Redesigning a minibinder against a DUF2383 domain

The site on this DUF2383 domain-containing protein from Verrucomicrobiota poses a problem of mixed chemistry. Its largely helical surface offers methionine, leucine, alanine and tyrosine for hydrophobic packing, but they lie among serines, amides and charged side chains. A binder has to cover the nonpolar groups while leaving their polar neighbours either water or a hydrogen-bonding partner. Every structure and effect described here was predicted, and none was measured.

Target sequence: MKEQKEIVSVIDDLIQTLKDGQEGFKQAAEGVKAPQLKSLFNEYSNQRSQFATELQSQARSLGRSQPEESGSAAGALHRTWINLKSAITSGDDHAILAECERGEDSAVEQYEKAMNDNLPAQFLEIVSRQYSEIKNAHDRIKHLRDTAKAS

Starting binder sequence: SKKEEILKILEKLESGEGENYPESFKILIKILLKYFKKTNPDPENMDKETKELLKRLFEVLMKQFPNLKKEERKKFDKIIRLLD

Predicted complex (target, then binder):
């Protein structure tokens, strides 16, 4: 099993990924024209906020009131949402969907890394459940992006 | 051993044929295989809390993949019984 400090670091990286997604989907919802996309992205933003809360609770249960030395967000993950404001300015729902797909593709990769990193059963159960929902969201966004281009 | 039985079932699930299950299902099965191949997750040596967490994980997987065939569901049920 991983040492407690290493587990907290992995969980902190996932929390940052979730918070990046929460903010990204919030901005995407504000920027898209289609009402059904606006509703969907708000739903995903709320889901990511709730997932982050679940992981924060687990980090606290390790005997810490807050994650230690977790202030260094993964810069590579932040980069995947970097073009969202440009996509919103373009007024193009397809461009916004493309940036959401990139952000979610990165989140999927981070969750797969975490699950491969020898998590204790407690964290594996939570992280694998969240992973399944994030993968479903990614696949749905990819489909919506591809459908928007065809029209 | 119960560990060996669980590994055999997971290997059959990983190698499953003729079905287009989601990529996430296949990845989760690989993760579980890796988990059970590591040192000492034999159900005979697990504490009750760990067994309950793993049973919940397998129950959640079945719920998240509602299109599983009857054979795959039986395999999950067998794993859950081995964790009793």
């Amino acid at each position: 099993m991983k040492e407690q400090k290493e587990i907290v670091s992995v969980i902190d990286d996932l929390i940052q990924t979730l918070k990046d997604g929460q903010e990204g989907f919030k901005q995407a919802a504000e920027g898209v024209k289609a009402p059904q996309l606006k509703s969907l992205f708000n739903e995903y933003s709320n889901q990511r906020s709730q997932f982050a809360t679940e992981l924060q609770s687990q980090a606290r249960s390790l005997g810490r009131s807050q994650p230690e030395e977790s202030g260094s967000a993964a810069g590579a993950l932040h980069r995947t949402w970097i073009n969202l404001k440009s996509a919103i300015t373009s007024g193009d729902d397809h461009a916004i969907l493309a940036e959401c797909e990139r952000g979610e593709d990165s989140a999927v990769e981070q969750y797969e890394k975490a699950m491969n990193d020898n998590l204790p059963a407690q964290f594996l159960e939570i992280v694998s459940r969240q992973y399944s929902e994030i993968k479903n969201a990614h696949d749905r966004i990819k489909h919506l992006r591809d459908t928007a281009k065809a029209s | 051993s119960k560990k060996e039985e669980i590994l055999k079932i997971l290997e059959k699930l990983e190698s499953g044929e003729g079905e287009n299950y989601p990529e996430s299902f296949k990845i989760l099965i690989k993760i579980l295989l890796k988990y059970f191949k590591k040192t000492n997750p034999d159900p005979e040596n697990m504490d009750k809390e760990t067994k309950e967490l793993l049973k919940r994980l397998f129950e959640v997987l079945m719920k998240q993949f509602p299109n599983l065939k009857k054979e795959e569901r039986k395999k999950f049920d067998k794993i859950i019984r081995l964790l009793d």

The 84-residue binder met the target with its second and third helices. From helix 2, Ser24 lay against the target's Tyr131 and Lys135, Ile27 against Glu112, Leu28 and Ile31 against Met115, and Tyr35 against Leu124. From helix 3, Leu53 and Leu54 covered the target's Ala121, Leu57 and Val60 continued the packing, and Gln64 hydrogen-bonded to Ser132. Each mutant was built from and compared with the parent, meaning the best design up to that point.

E23A+L57F+Q64N+F65W made the modelled interaction much weaker. The parent's Leu57 had rested on the target's Leu124 and Glu125, while Glu23 and the loop residue Phe65 only grazed the site. No reliable binding pose emerged. A ring at 57 may have crowded the interface, and the shorter Asn64 may not have reached the target's Ser132.

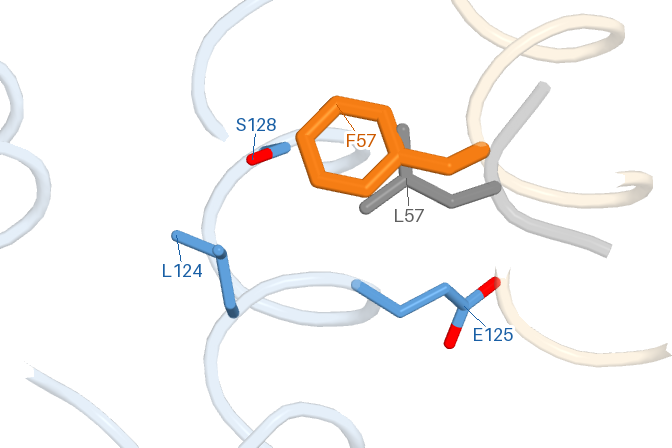
L57F near target Leu124, Glu125 and Ser128, with the old side chain gray, the new one orange and target residues blue. Here and below, any dashes link polar atoms that lie close in one sampled model; a bond that most other predictions lack is treated as absent in the text.

With L28F+Y35A+L54Y+V60I, the modelled interface deteriorated sharply. These substitutions added bulk opposite the target's Met115 and Ala121 and removed the ring that had covered its Leu124. The mutant could not be placed with confidence, so its new contacts were unknown.

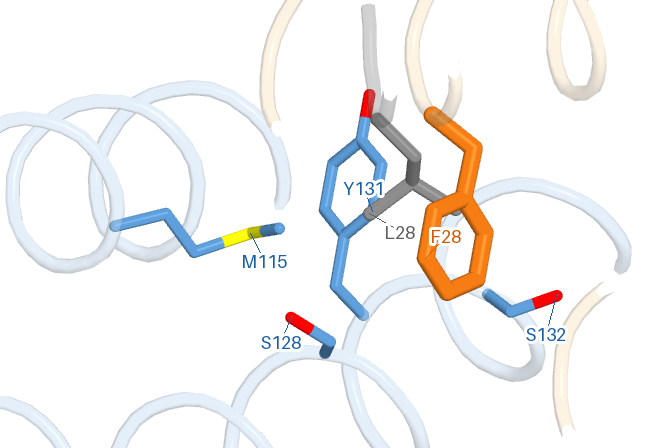
L28F beside target Met115, Ser128, Tyr131 and Ser132.

E23W+Y35F was expected to reduce affinity greatly, and gave no dependable pose. Tryptophan replaced an acid at the rim, near the target's Lys135, while position 35 kept its ring but lost its hydroxyl. Either change could have been responsible.

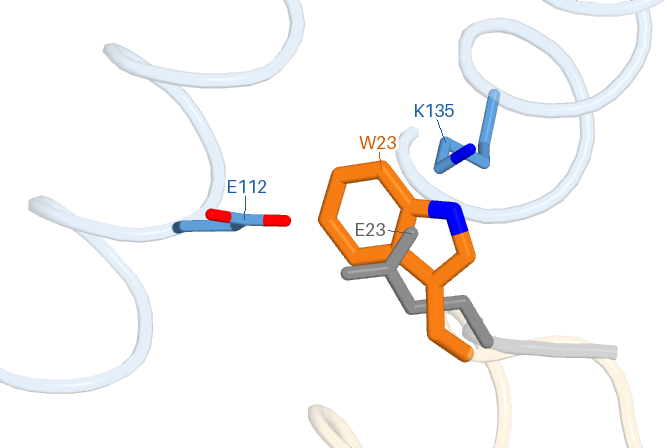
E23W laid onto the parent's pose, with target Glu112 and Lys135.

L57D+Q64Y also weakened the modelled interaction severely, leaving the binding mode unresolved. Aspartate was plausibly a poor match for the target's nonpolar Leu124 and acidic Glu125, and Tyr64 replaced the amide that had bonded to Ser132.

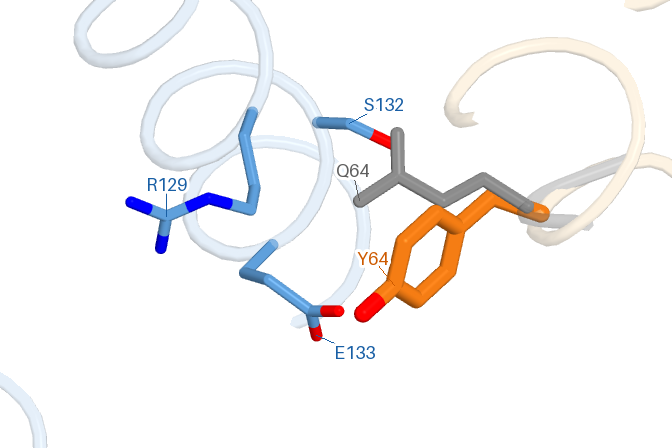
Q64Y superimposed on the parent's pose, near target Arg129, Ser132 and Glu133.

The modelled interface was far poorer after K34R+R56N. In the parent, Lys34 on helix 2 had hydrogen-bonded to the backbone of the target's Asn116, and Arg56 on helix 3 had just brushed Glu125. Losing a positive charge near that acid may have mattered, but there was no trustworthy pose to check this against.

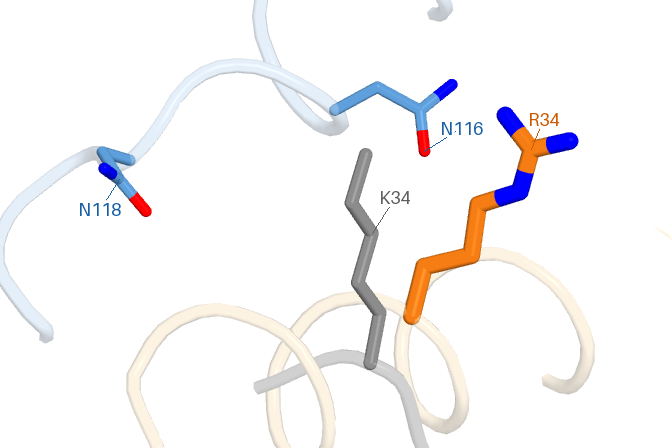
K34R with target Asn116 and Asn118.

S24W+L53R+L57S+Q64Y brought a large drop in predicted affinity. Leucines that had covered the target's Ala121 and Leu124 became polar, and large rings replaced the side chains facing Tyr131 and Ser132. The resulting complex was too uncertain to interpret.

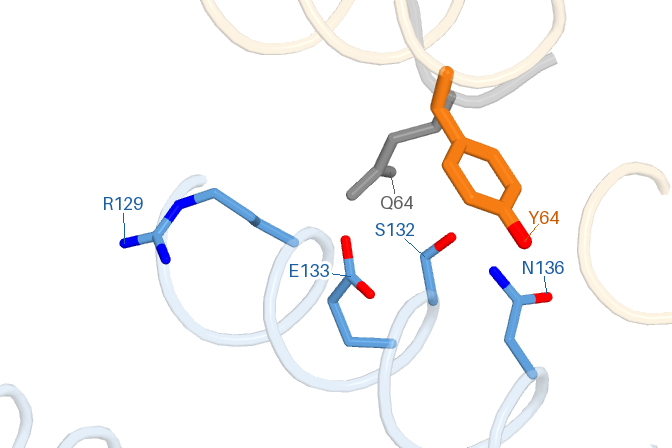
Q64Y overlaid on the parent's pose, with target Arg129, Ser132, Glu133 and Asn136.

For I31R+L54M, the modelled interaction became much weaker and no clear pose was found. The binder's Ile31 had touched the target's Met115 and Asn116, and Leu54 had touched Ala121. A long, charged arginine against methionine seemed the likelier difficulty, although it was not tested alone.

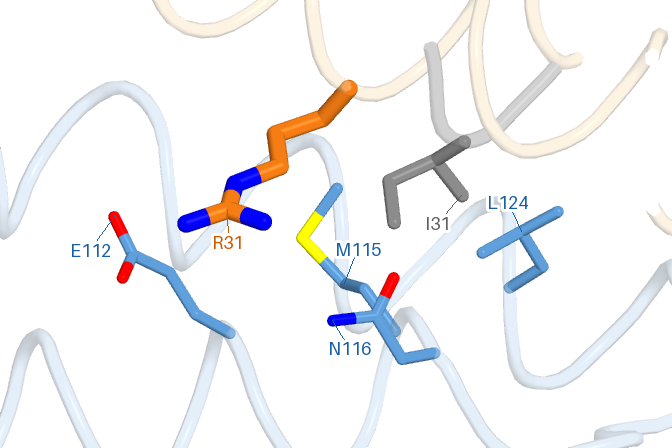
I31R among target Glu112, Met115, Asn116 and Leu124.

L28F+Q64M was expected to reduce affinity, though less drastically than the preceding mutants. Its placement was again uncertain. Phenylalanine may have been too large for the space Leu28 filled between the target's Met115, Ser128 and Tyr131, and methionine lacked the amide that had bonded to Ser132.

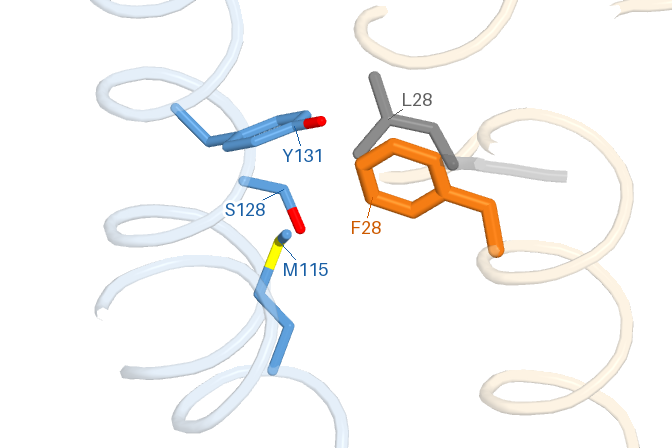
L28F facing target Met115, Ser128 and Tyr131.

S24L+I27H+L53V+L57F caused the modelled interface to deteriorate greatly. Both binder helices changed at once, at positions that had contacted the target's Tyr131, Glu112, Ala121 and Leu124, respectively. The pose was unreliable, and no single cause could be identified.

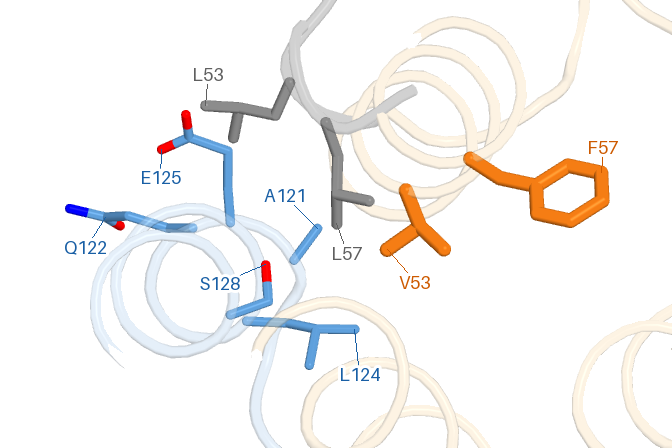
L57F and L53V laid onto the parent's pose, with target Ala121, Gln122, Leu124, Glu125 and Ser128.

Y35N+K38M gave a far weaker modelled interaction with no settled pose, so the starting design remained the parent. Helix 2 had given up both the ring lying on the target's Leu124 and the amine that hydrogen-bonded to Asn118 in the target's loop.

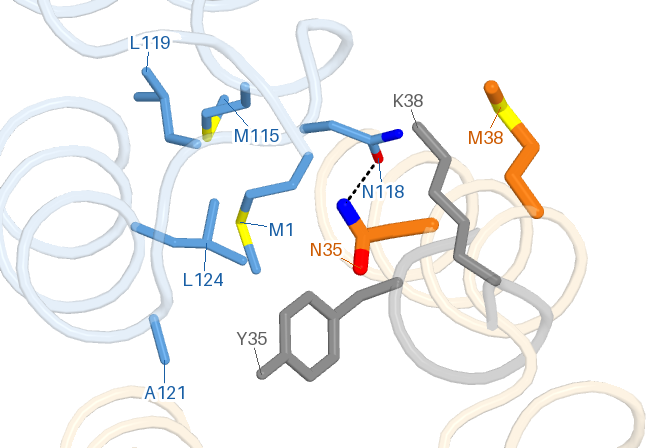
Y35N and K38M near target Met115, Asn118, Leu119, Ala121 and Leu124.

K51R+L53S made the modelled interaction much stronger, and this mutant became the parent. On helix 3, Ser53 touched the target's Ala121 and Gln122 as leucine had, while Arg51, like lysine, made no lasting contact. Nearby, the binder's Arg56 gained a salt bridge to Glu125, perhaps because the smaller serine left it room. Helix 2 meanwhile lost the contact of Ser24 with the target's Tyr131 and those of Ile31 and Lys34 with Asn116. The contributions of the two substitutions could not be separated.

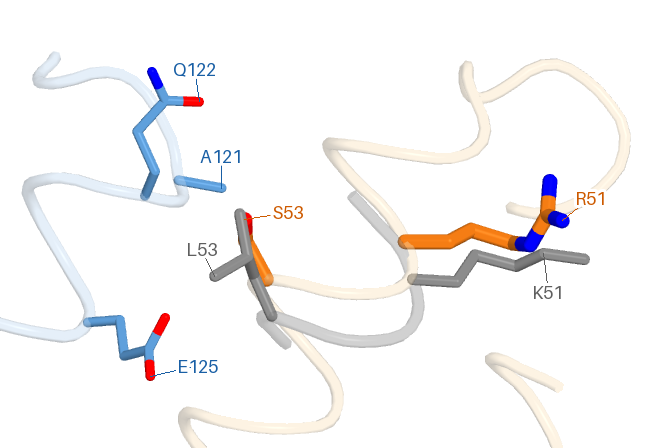
L53S and K51R with target Ala121, Gln122 and Glu125.

On this parent, K34R+R56Y was expected to reduce affinity. Arg34 formed a hydrogen bond to the target's Asn116, but Tyr56, though still against Glu125, could not pair with its charge. The salt bridge appeared to be worth more than the new bond.

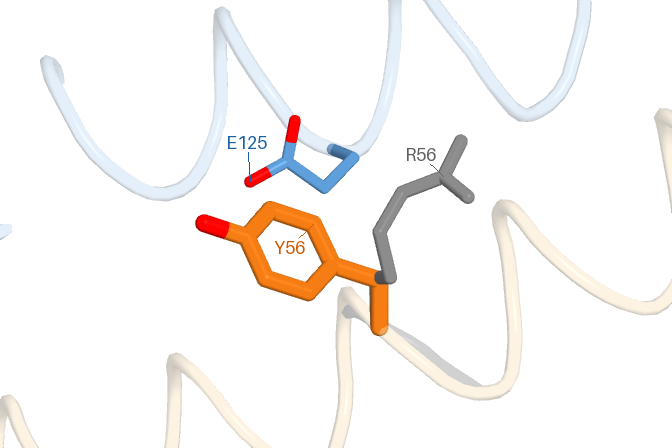
R56Y beside target Glu125.

The modelled interface deteriorated badly with E23D+Y35L, and no convincing pose remained. In the parent, Glu23 formed a salt bridge with the target's Lys135, although it also lay near the like-charged Asp139. Tyr35 covered the target's Leu124 and hydrogen-bonded to the backbone of Ala121. Leucine could offer some packing there, but no hydroxyl.

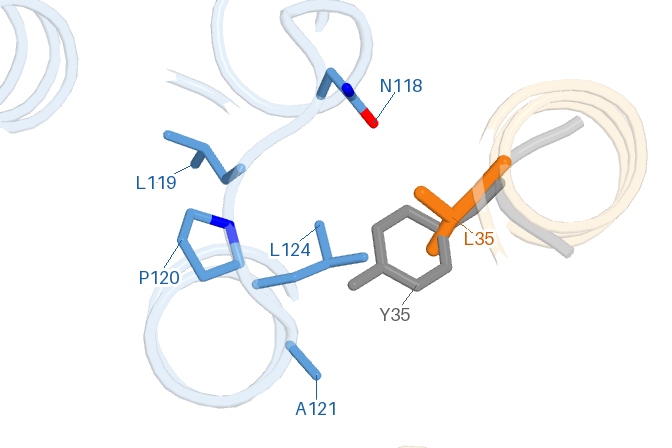
Y35L near target Asn118, Leu119, Pro120, Ala121 and Leu124.

I27V+L28H+V60L+Q64E improved the modelled interface, and all four substitutions were carried forward. His28 kept leucine's contacts with the target's Ser128 and Tyr131, lost Met115, and added a hydrogen bond to Ser132. Val27 stayed on Glu112 and Tyr131, Leu60 stayed on Arg129, and Glu64 preserved its own bond to Ser132. Elsewhere, the binder's Ile31 reached Asn116 and Leu124, and Lys34 bonded to Asn116. A compact polar ring plausibly suited this patch of serines and tyrosine, although histidine's effect was not isolated.

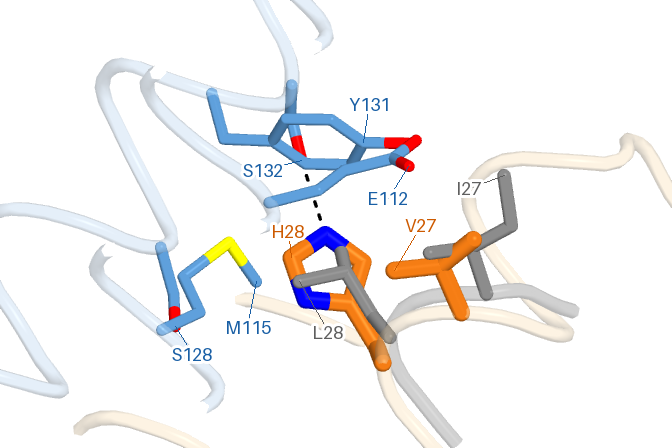
L28H and I27V with target Glu112, Met115, Ser128, Tyr131 and Ser132.

H28Y+R56Q left the modelled interaction much weaker. Tyr28 retained histidine's contacts, reached the target's Met115 and added a hydrogen bond to the backbone of Ser128. However, Gln56 lost the salt bridge to Glu125, the binder's Glu23 lost its bridge to Lys135, and the contacts just gained at Asn116 disappeared. Richer contacts at one position apparently did not offset losses across the rest of the interface.

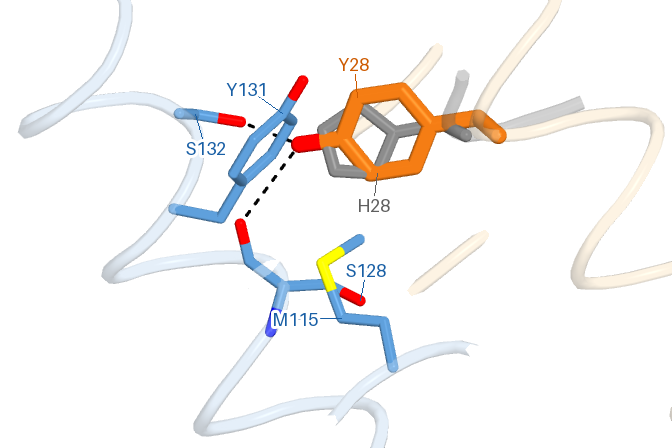
H28Y against target Met115, Ser128, Tyr131 and Ser132.

Predicted affinity fell with S24L+L57R. Leu24 added a contact with the target's Ser132, but Arg57 left Leu124 and Glu125 for Ser128, forming no salt bridge with the nearby acid. The binder's Glu23 also lost its bridge to Lys135, and Val27 came away from Glu112. Poorer nonpolar cover of Leu124 was one likely cost.

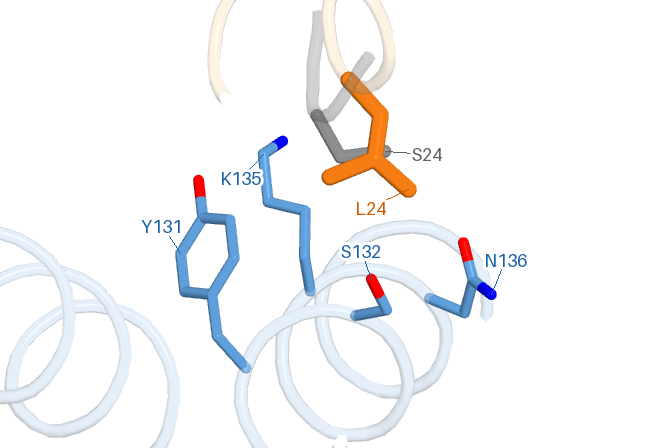
S24L near target Tyr131, Ser132, Lys135 and Asn136.

E23D+I31A was expected to enhance affinity and became the new parent. Asp23 gave up the salt bridge to the target's Lys135, and Ala31 kept only Met115. The binder's Val27 and His28 now also reached Met115, while Lys34 rested against Asn116 and bonded to its backbone instead of its side chain. Alanine may have let helix 2 settle more closely around the methionine. The tolerance of E23D here also cast suspicion on Y35L in the earlier pair, though the parents differed.

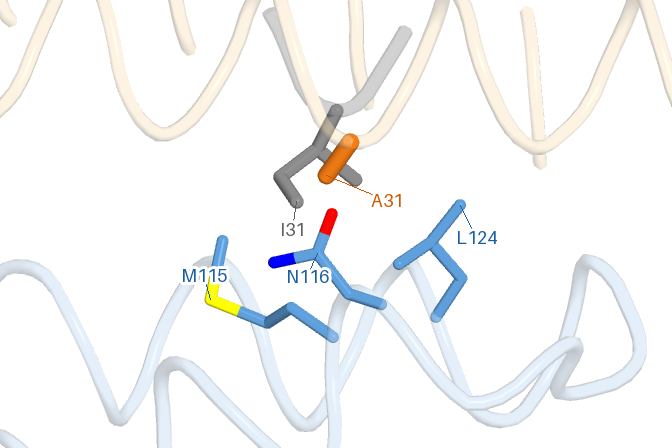
I31A with target Met115, Asn116 and Leu124.

V27F+S53N weakened the modelled interaction. Phe27 extended valine's contacts to the target's Asn116, and Asn53 stayed on Ala121 and Gln122. Yet the binder's His28 lost touch with Met115, and Tyr35 with Ala121, suggesting that the larger side chains held their neighbours away.

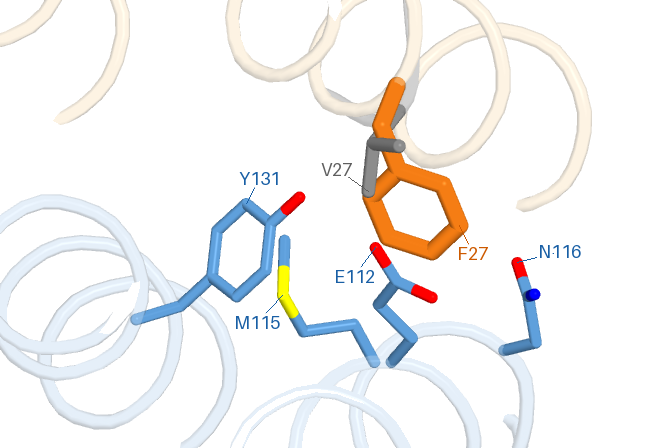
V27F among target Glu112, Met115, Asn116 and Tyr131.

With V27A+Y35S, the modelled interface deteriorated steeply and the binder shifted on the target. Ala27 kept the target's Tyr131 but lost Glu112 and Met115, and Ser35 scarcely reached Leu124. Trimming these positions seemed to remove packing that had held helix 2 in place.

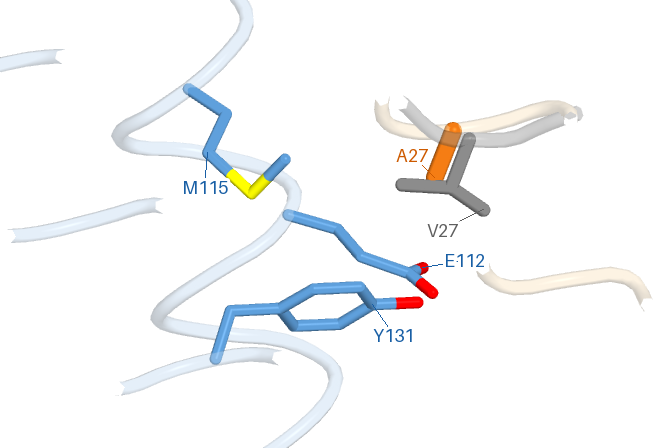
V27A with target Glu112, Met115 and Tyr131.

The best design overall was therefore the parent carrying E23D+I27V+L28H+I31A+K51R+L53S+V60L+Q64E. Its interface was predicted with confidence, and its modelled interaction was much stronger than that of the starting binder.

Final binder sequence: SKKEEILKILEKLESGEGENYPDSFKVHIKALLKYFKKTNPDPENMDKETRESLKRLFELLMKEFPNLKKEERKKFDKIIRLLD

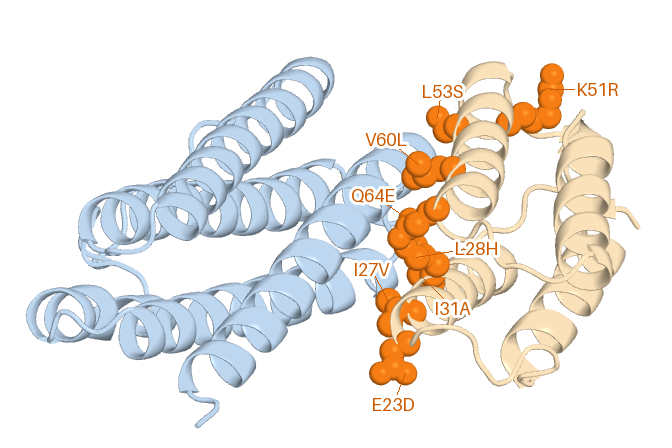
The final complex, with the target pale blue, the binder pale orange and the side chains that differ from the start shown as orange spheres.

Because substitutions always came in groups, the preferences at individual positions remained inferences. On binder helix 2, the predictions favored a close fit around the target's Met115 and Tyr131, with a small serine at 24, a medium aliphatic residue at 27, alanine at 31, and a histidine at 28 that both packed and bonded to Ser132. They also favored keeping Lys34 against the target's Asn116 and Tyr35 over Ala121 and Leu124. On helix 3, they favored a small serine at 53, leucines at 54, 57 and 60 along the target surface from Ala121 to Arg129, arginine at 56 to pair with Glu125, and glutamate or glutamine at 64 to reach Ser132.

The predictions argued against replacing the binder's Tyr35, Arg56 or Leu57, since every mutant that did so fared worse. They likewise disfavored designs with bulky residues at 24, aromatic rings at 27, phenylalanine or tyrosine at 28, or arginine at 31. Extra contacts from a larger side chain brought no predicted benefit when neighbouring packing or the salt bridge to the target's Glu125 was lost.